# Mutational analysis of a minibinder against 2-C-methyl-D-erythritol 2,4-cyclodiphosphate synthase

The target is 2-C-methyl-D-erythritol 2,4-cyclodiphosphate synthase.

Target sequence: MFRVGFGQDSHRFSHDPNKKLILGGIEIMEEKGLKGNSDADVVIHAICAAIEQALGRVNFSVYADEMCKDGITDSVEYLKIAIVHMKEDGYKINNLGISIEAKTPKILPIEDKIKNRLVEILDIGKNRIGINATSGKGLTAFGQSEGIQVFAIVSLIKNEKN

Starting binder sequence: NEDDEPEDTSGLTGKEKRELVDAKTVSHAFLIGVEDPDKKAQAKRIIRRVLRRFYKGKISKDQAVAALRKRLGALVPGVDVNRLFDFYQPLN

Backbone model:
Amino acid sequence: MFRVGFGQDSHRFSHDPNKKLILGGIEIMEEKGLKGNSDADVVIHAICAAIEQALGRVNFSVYADEMCKDGITDSVEYLKIAIVHMKEDGYKINNLGISIEAKTPKILPIEDKIKNRLVEILDIGKNRIGINATSGKGLTAFGQSEGIQVFAIVSLIKNEKN
Amino acid sequence: NEDDEPEDTSGLTGKEKRELVDAKTVSHAFLIGVEDPDKKAQAKRIIRRVLRRFYKGKISKDQAVAALRKRLGALVPGVDVNRLFDFYQPLN
């Protein structure tokens, strides 16, 4: 049994100079952070949405908003719940594709760090994670440095019983 | 109240901060399907209190399971306490 999920998230850059930029569970140094009550990890959020969609479940915001009000602002904690849902429903990740639109930061120099962190969180082979990025040639607000948009697509496969 | 300690992490070690986050995350994950908000809030407090004592080494896993079964059984019938320990594992 095979399922596909598609997730999207976007955040504006923050005006708070102390807000850190967190992408895929890693801090990106010397960059503007994204606006949000959580750590605004737009990569993790898109992955959460993709997993829950593939499962036919409500969006992760249902539990993440409560967790955030309770002081849990690390988006990896939201992803842990989506992973639990996936395992409960009897699925594992086959592959994960991530598409990032942003003017800044440049993704290529940090891509390997993001993949390594996602390997750790998701417990899947590095070759099952693909990342691409573009500024979109400046055609959108994201390519004009107003924020970052991420799409994630995940394929899930049913675990074999026994 | 004293059971709902403030989010003052200034005096906590990295391990203690991780334990606090773990207890909170598990309480949210375990109770997503509970519809009654008063029962959900009470169950959340019970889970966090028991887990914090377990993480601090004040009670064993068997004692934590027994306490959760006793206190949650009437409050949220049909809750499987073993699911709490089987599904959620903190990242290292």

All structures and outcomes described here are computational predictions, not laboratory measurements.

(1) With leucine in place of Arg83 and alanine in place of Pro90, the binder is predicted to bind less well. Both lie in helix 4, where position 90 makes no lasting target contact. Leu83 only rests against target Glu88, with which arginine forms a salt bridge, so lost charge pairing is a plausible cause. The starting design remains the parent, the best design so far.

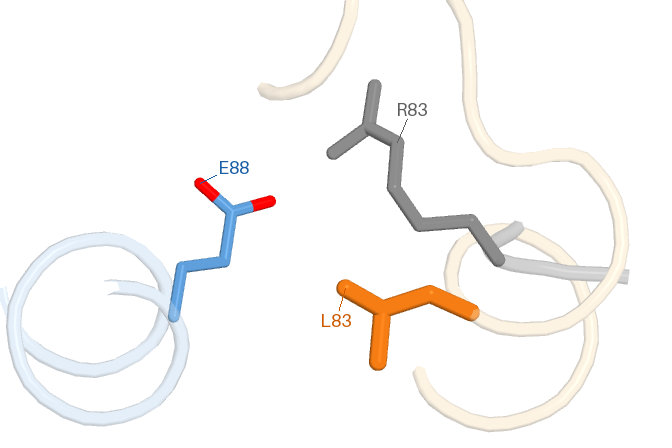
Leucine in place of Arg83 beside target Glu88, with the old side chain gray, the new one orange and the target blue. These views use one predicted model apiece and draw its polar contacts as dashes; the text counts only contacts that most of the models share.

(2) Asparagine in place of Leu51, with leucine in place of Phe87, is predicted to favor complex formation strongly. In helix 4, Phe87 meets only target Glu88, whereas Leu87 also reaches target Val84 and Lys87. Binder Arg83 gains a hydrogen bond to the Glu88 backbone, although helix 2 loses two salt bridges. The smaller side chain may seat helix 4 better, but Asn51, off the interface in helix 2, could contribute. This variant becomes the parent.

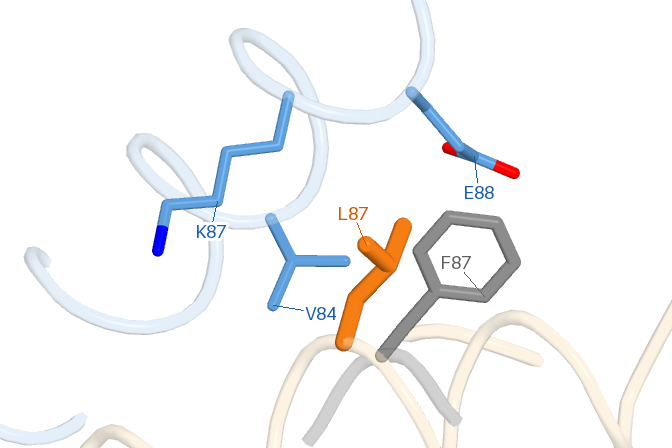
Leucine in place of Phe87, with target Val84, Lys87 and Glu88.

(3) For tyrosine in place of both Lys24 and Lys44, predicted binding falls sharply. In the parent, Lys24 of helix 1 forms a salt bridge with target Asp70, hydrogen-bonds to its backbone and lies against target Ile72; Lys44 merely grazes target Glu66. The variant cannot be placed reliably, so attributing the loss to charge at position 24 is an inference.

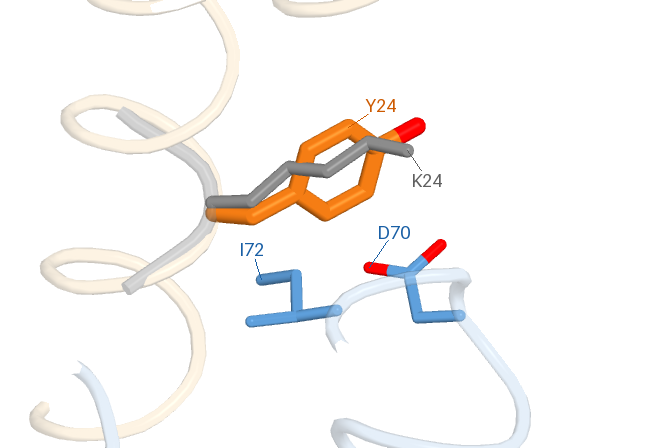
Tyrosine in place of Lys24, overlaid on the parent's pose, with target Asp70 and Ile72.

(4) Threonine in place of Lys44 and lysine in place of Tyr88 send expected binding steeply downward. The parent's Tyr88, in helix 4, hydrogen-bonds to target Glu77 and lies against target Lys80 and Val84. Lysine would remove the ring and bring a like charge near Lys80, although no dependable model of this complex emerges.

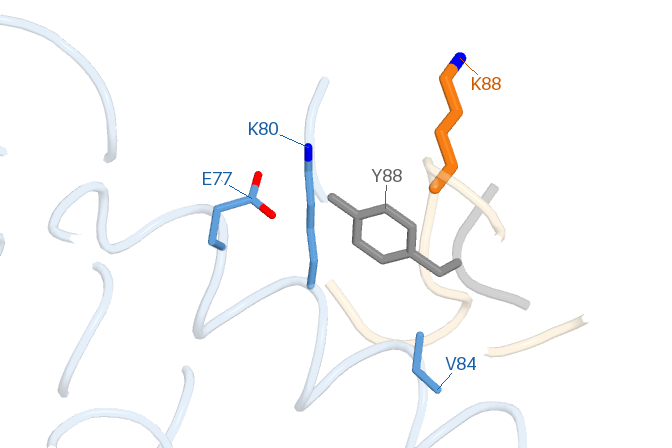
Lysine in place of Tyr88, overlaid on the parent's pose, with target Glu77, Lys80 and Val84.

(5) The variant with tyrosine in place of His28 and lysine in place of Arg83 likely engages the target far more weakly. In helix 1, Tyr28 keeps histidine's contacts with target Glu66, Met67 and Asp70, adding target Ile72 and a hydrogen bond to the Glu66 backbone. However, Lys83 loses the backbone bond to target Glu88, and binder Lys24 no longer packs against Asp70. The larger ring may disturb its neighbors.

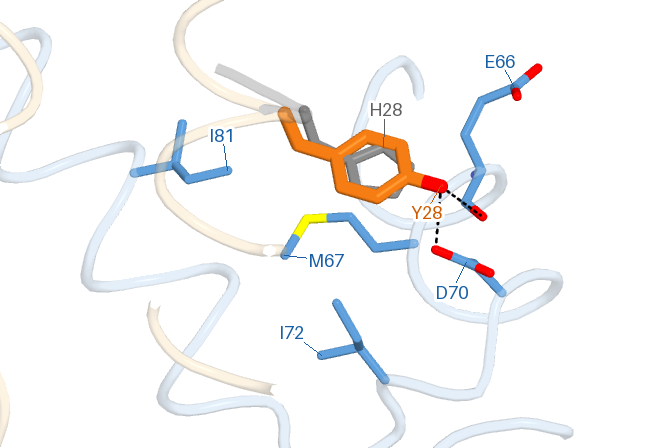
Tyrosine in place of His28, with target Glu66, Met67, Asp70 and Ile72.

(6) With lysine in place of Arg18 and phenylalanine in place of Lys61, the design is predicted to be a superior binder. Arg18, in helix 1, pairs with target Glu77 but sits near the positive target Lys80; Lys18 does neither. Relief of repulsion may outweigh the lost salt bridge, or Phe61 may act indirectly from helix 3, outside the interface. Both mutations pass into the new parent.

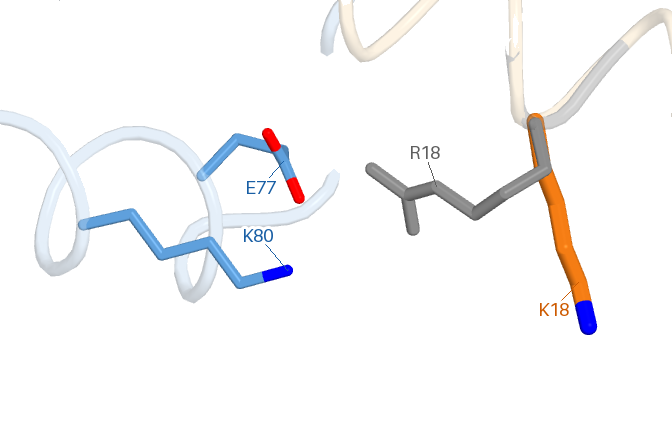
Lysine in place of Arg18, with target Glu77 and Lys80.

(7) Asparagine in place of His28, with glutamine in place of Leu91, likely disfavors complex formation severely. The parent's His28 hydrogen-bonds to target Asp70 and covers target Glu66 and Met67, while Leu91 of helix 4 rests on target Lys80 and Ile83. The amides may supply too little packing surface, but the variant's binding mode is uncertain.

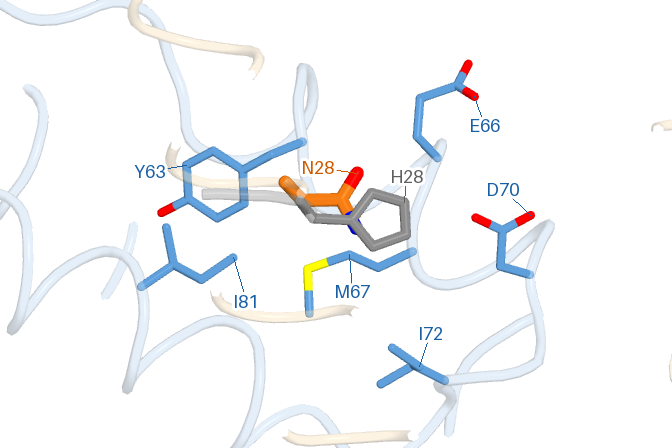
Asparagine in place of His28, with target residues including Glu66, Met67 and Asp70.

(8) For arginine in place of His28 and phenylalanine in place of Tyr88, modelled binding drops greatly. Phenylalanine lacks the hydroxyl that bonds to target Glu77, and arginine may be too long for histidine's site despite the acidic target Glu66 and Asp70. Without a trustworthy pose, both explanations are tentative.

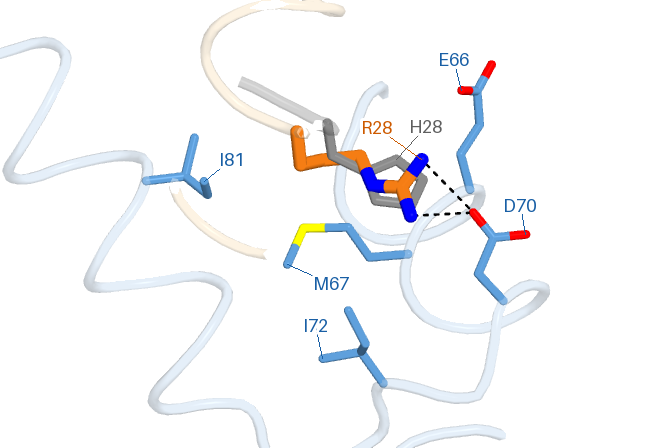
Arginine in place of His28, with target residues including Glu66, Met67 and Asp70.

(9) Methionine in place of Val26 and leucine in place of Ala29 move predicted binding in no clear direction. Both are in helix 1, where position 26 stays off the interface. Leu29 extends alanine's contact with target Ile81 to target Val84, and binder Asp22 gains a salt bridge to target Lys80. Lost packing at binder His28 and Leu91 may offset these gains. The parent is retained.

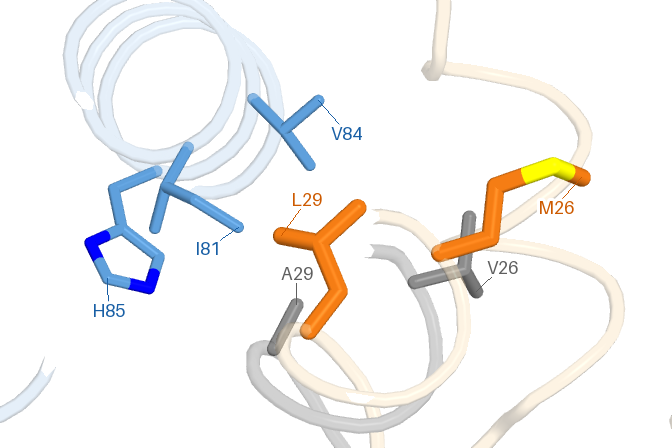
Leucine in place of Ala29 and methionine in place of Val26, with target Ile81, Val84 and His85.

(10) With phenylalanine in place of Ile32 and lysine in place of Arg83, engagement likely remains steady. Ile32, in helix 1, touches only target Tyr63; Phe32 adds target Val58, Val62 and His85. Meanwhile Lys83 releases target Glu88, and binder Tyr88 loses its hydrogen bond to target Glu77. New packing may balance the lost polar contacts, and neither mutation is kept.

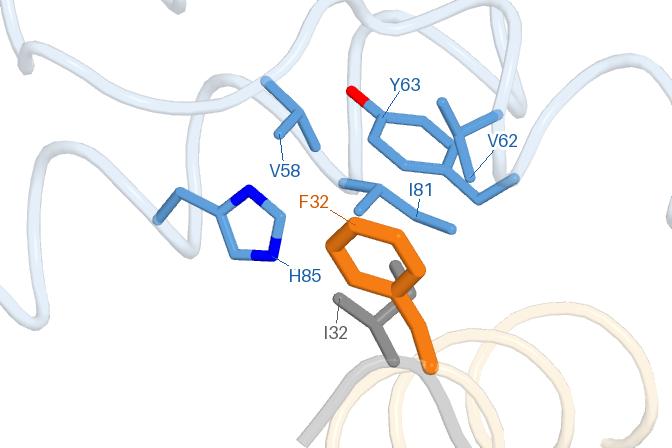
Phenylalanine in place of Ile32, with target Val58, Val62, Tyr63, Ile81 and His85.

(11) With alanine in place of Lys15 and leucine in place of Ala29, an equivalent binder is expected. Position 15 in helix 1 has no persistent target contact, and Leu29 again spans target Ile81 and Val84. This nonpolar patch appears to accept a larger side chain without rewarding it, and the parent stands.

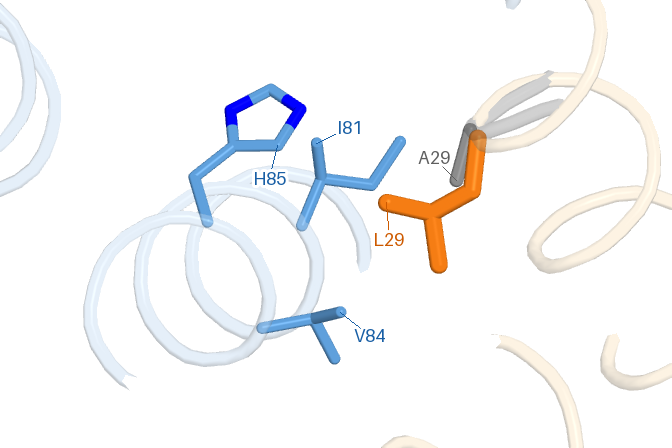
Leucine in place of Ala29, with target Ile81, Val84 and His85.

(12) Arginine in place of Leu84, with tyrosine in place of Leu91, likely impairs complex formation greatly. Leu84, in helix 4, only brushes target Val84 and Glu88; arginine pairs with Glu88 but approaches the like-charged target Arg57. Tyr91 keeps target Lys80 while exchanging target Ile83 for Arg117 and a hydrogen bond to Glu120. These polar contacts seem poor compensation for two leucines.

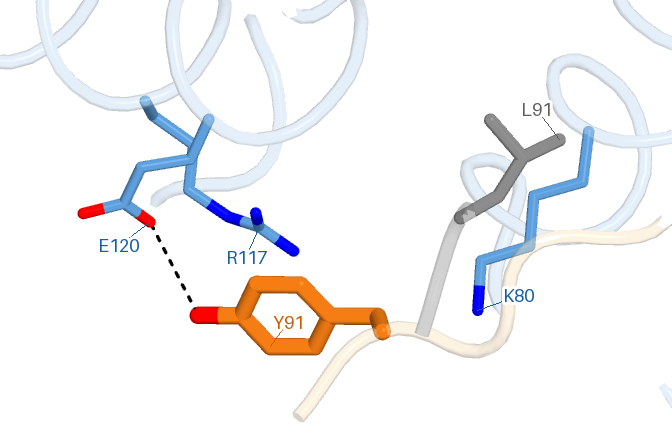
Tyrosine in place of Leu91, with the parent overlaid on the new pose, beside target Lys80, Arg117 and Glu120.

(13) For glutamate in place of Gln63 and leucine in place of Arg83, computed binding goes down. Binder position 63, in helix 3, lies outside the interface. Leu83 scarcely reaches target Glu88, and its side chain cannot donate arginine's hydrogen bond to that backbone. Agreement with the first variant suggests that leucine is the liability.

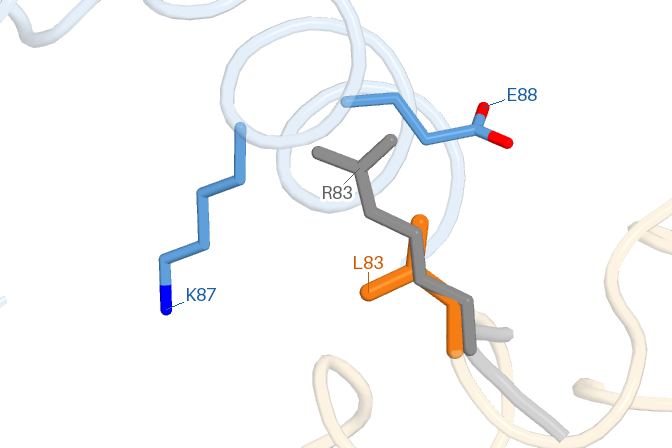
Leucine in place of Arg83, with target Lys87 and Glu88.

(14) Threonine in place of His28 and tryptophan in place of Asn92 turn predicted binding sharply downward. The short Thr28 touches target Met67 and Ile81 but no longer Glu66 or Asp70, and binder Lys24 loses its salt bridge to Asp70. At the binder's C-terminus, Trp92 gives up a hydrogen bond to target Lys80. Polar anchoring thus appears to suffer at two sites.

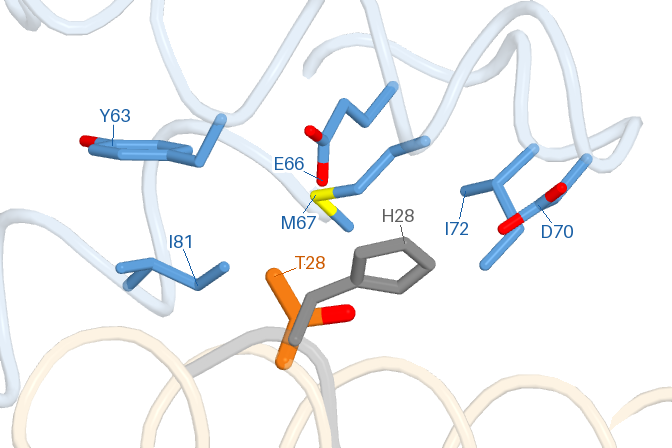
Threonine in place of His28, with target residues including Glu66, Met67, Asp70 and Ile81.

(15) With leucine in place of Lys24 and isoleucine in place of Thr25, engagement likely fades drastically. The parent's Thr25 lies against target Met67 and Ile81 and hydrogen-bonds to target Glu77. Nonpolar side chains can reproduce neither that bond nor the salt bridge from Lys24 to target Asp70, which may explain why no reliable pose is found.

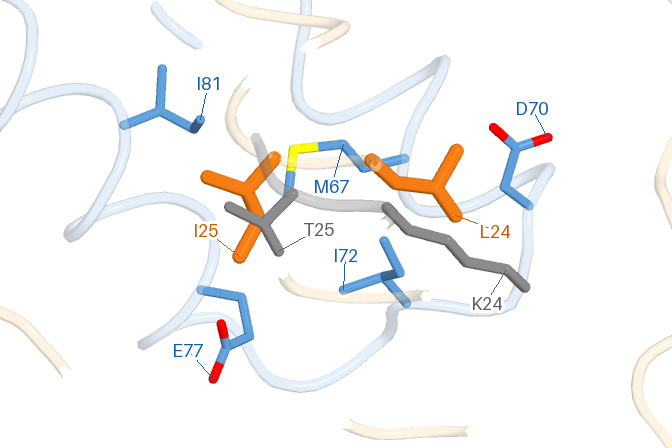
Isoleucine in place of Thr25 and leucine in place of Lys24, with target Met67, Asp70, Ile72, Glu77 and Ile81.

(16) With aspartate in place of Thr9 and glutamate in place of Asp62, a far inferior binder is predicted. Neither position, in the N-terminal loop and helix 3 respectively, holds a target contact before or after mutation. Binder Asn92 loses its bond to target Lys80, but the contacts do not explain so large a decline.

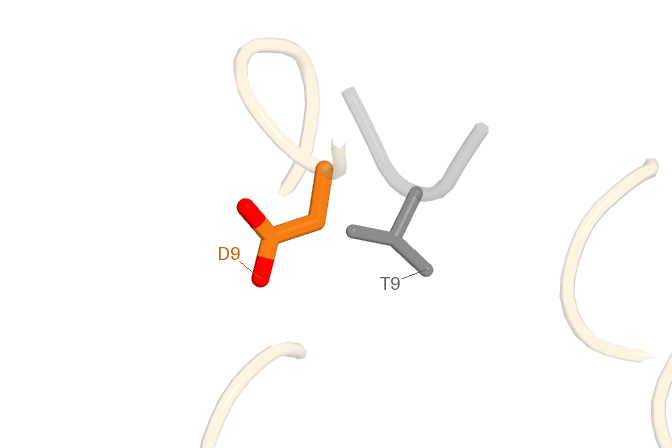
Aspartate in place of Thr9, with no target residue near enough to draw.

(17) Asparagine in place of Ile32, with tyrosine in place of Arg83, likely disfavors complex formation strongly. Asn32 still meets target Tyr63 and Tyr83 still meets target Glu88, but the backbone hydrogen bond to Glu88 disappears, as does the contact of binder Ala29 with target Ile81. A polar amide on a largely nonpolar patch may compound these losses.

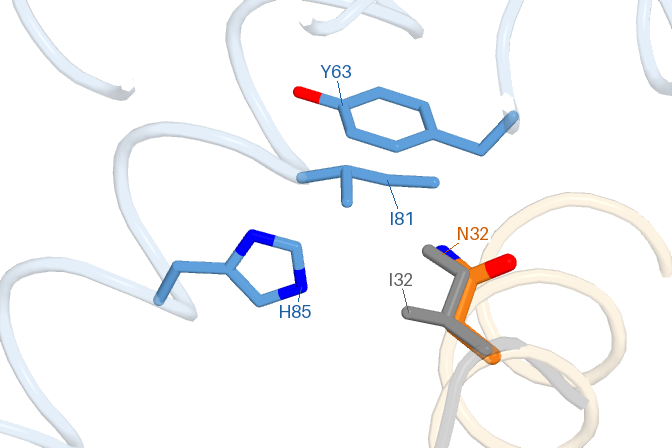
Asparagine in place of Ile32, with target Tyr63, Ile81 and His85.

(18) For arginine in place of Leu84 and glutamine in place of Leu91, expected binding falls steeply. Arg84 again pairs with target Glu88 close to target Arg57, while Gln91 abandons target Lys80 and Ile83. Repulsion and lost hydrophobic packing are both plausible causes, and no variant separates them.

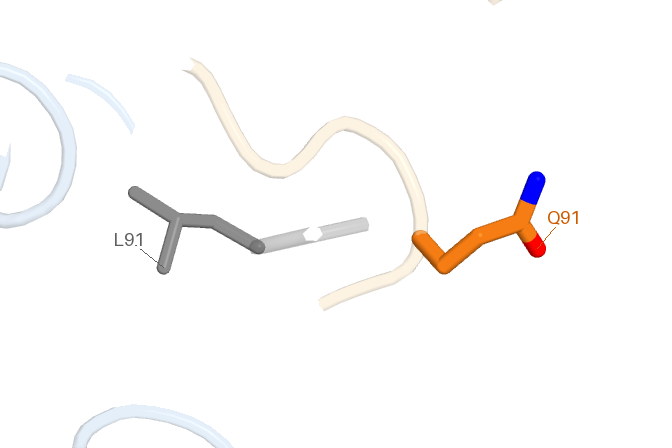
Glutamine in place of Leu91, with the parent overlaid on the new pose and no target residue near enough to draw.

The best design overall is variant 6, predicted to bind far better than the starting design. It carries lysine in place of Arg18, asparagine in place of Leu51, phenylalanine in place of Lys61 and leucine in place of Phe87.

Final binder sequence: NEDDEPEDTSGLTGKEKKELVDAKTVSHAFLIGVEDPDKKAQAKRIIRRVNRRFYKGKISFDQAVAALRKRLGALVPGVDVNRLFDLYQPLN

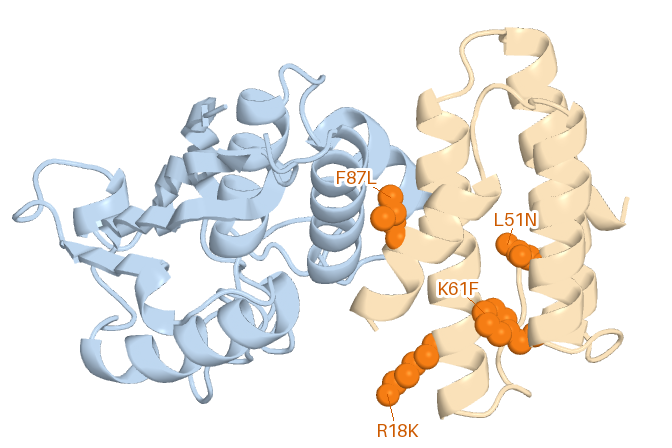
The final complex, with the target pale blue, the binder pale orange and the mutated side chains as orange spheres.

The predictions favor an interface carried by binder helices 1 and 4, although paired mutations make each positional preference an inference. On helix 1, they favor a positive Lys24 and a compact, hydrogen-bonding His28 at target Asp70, the small hydroxyl-bearing Thr25 at target Glu77, and nonpolar residues at positions 29 and 32 against target Ile81 and Tyr63. On helix 4, they favor Arg83 bonding to target Glu88, an aliphatic Leu87 beside target Val84, the ring and hydroxyl of Tyr88 at target Lys80 and Glu77, and a hydrophobic Leu91 against target Lys80 and Ile83.

The same predictions argue against replacing binder His28, making the polar anchors nonpolar, putting polar groups at binder positions 32, 84 or 91, and bringing positive charge near target Lys80 or Arg57. Extra bulk at binder positions 29 and 32 appears tolerated, but additional contacts do not in themselves improve predicted binding.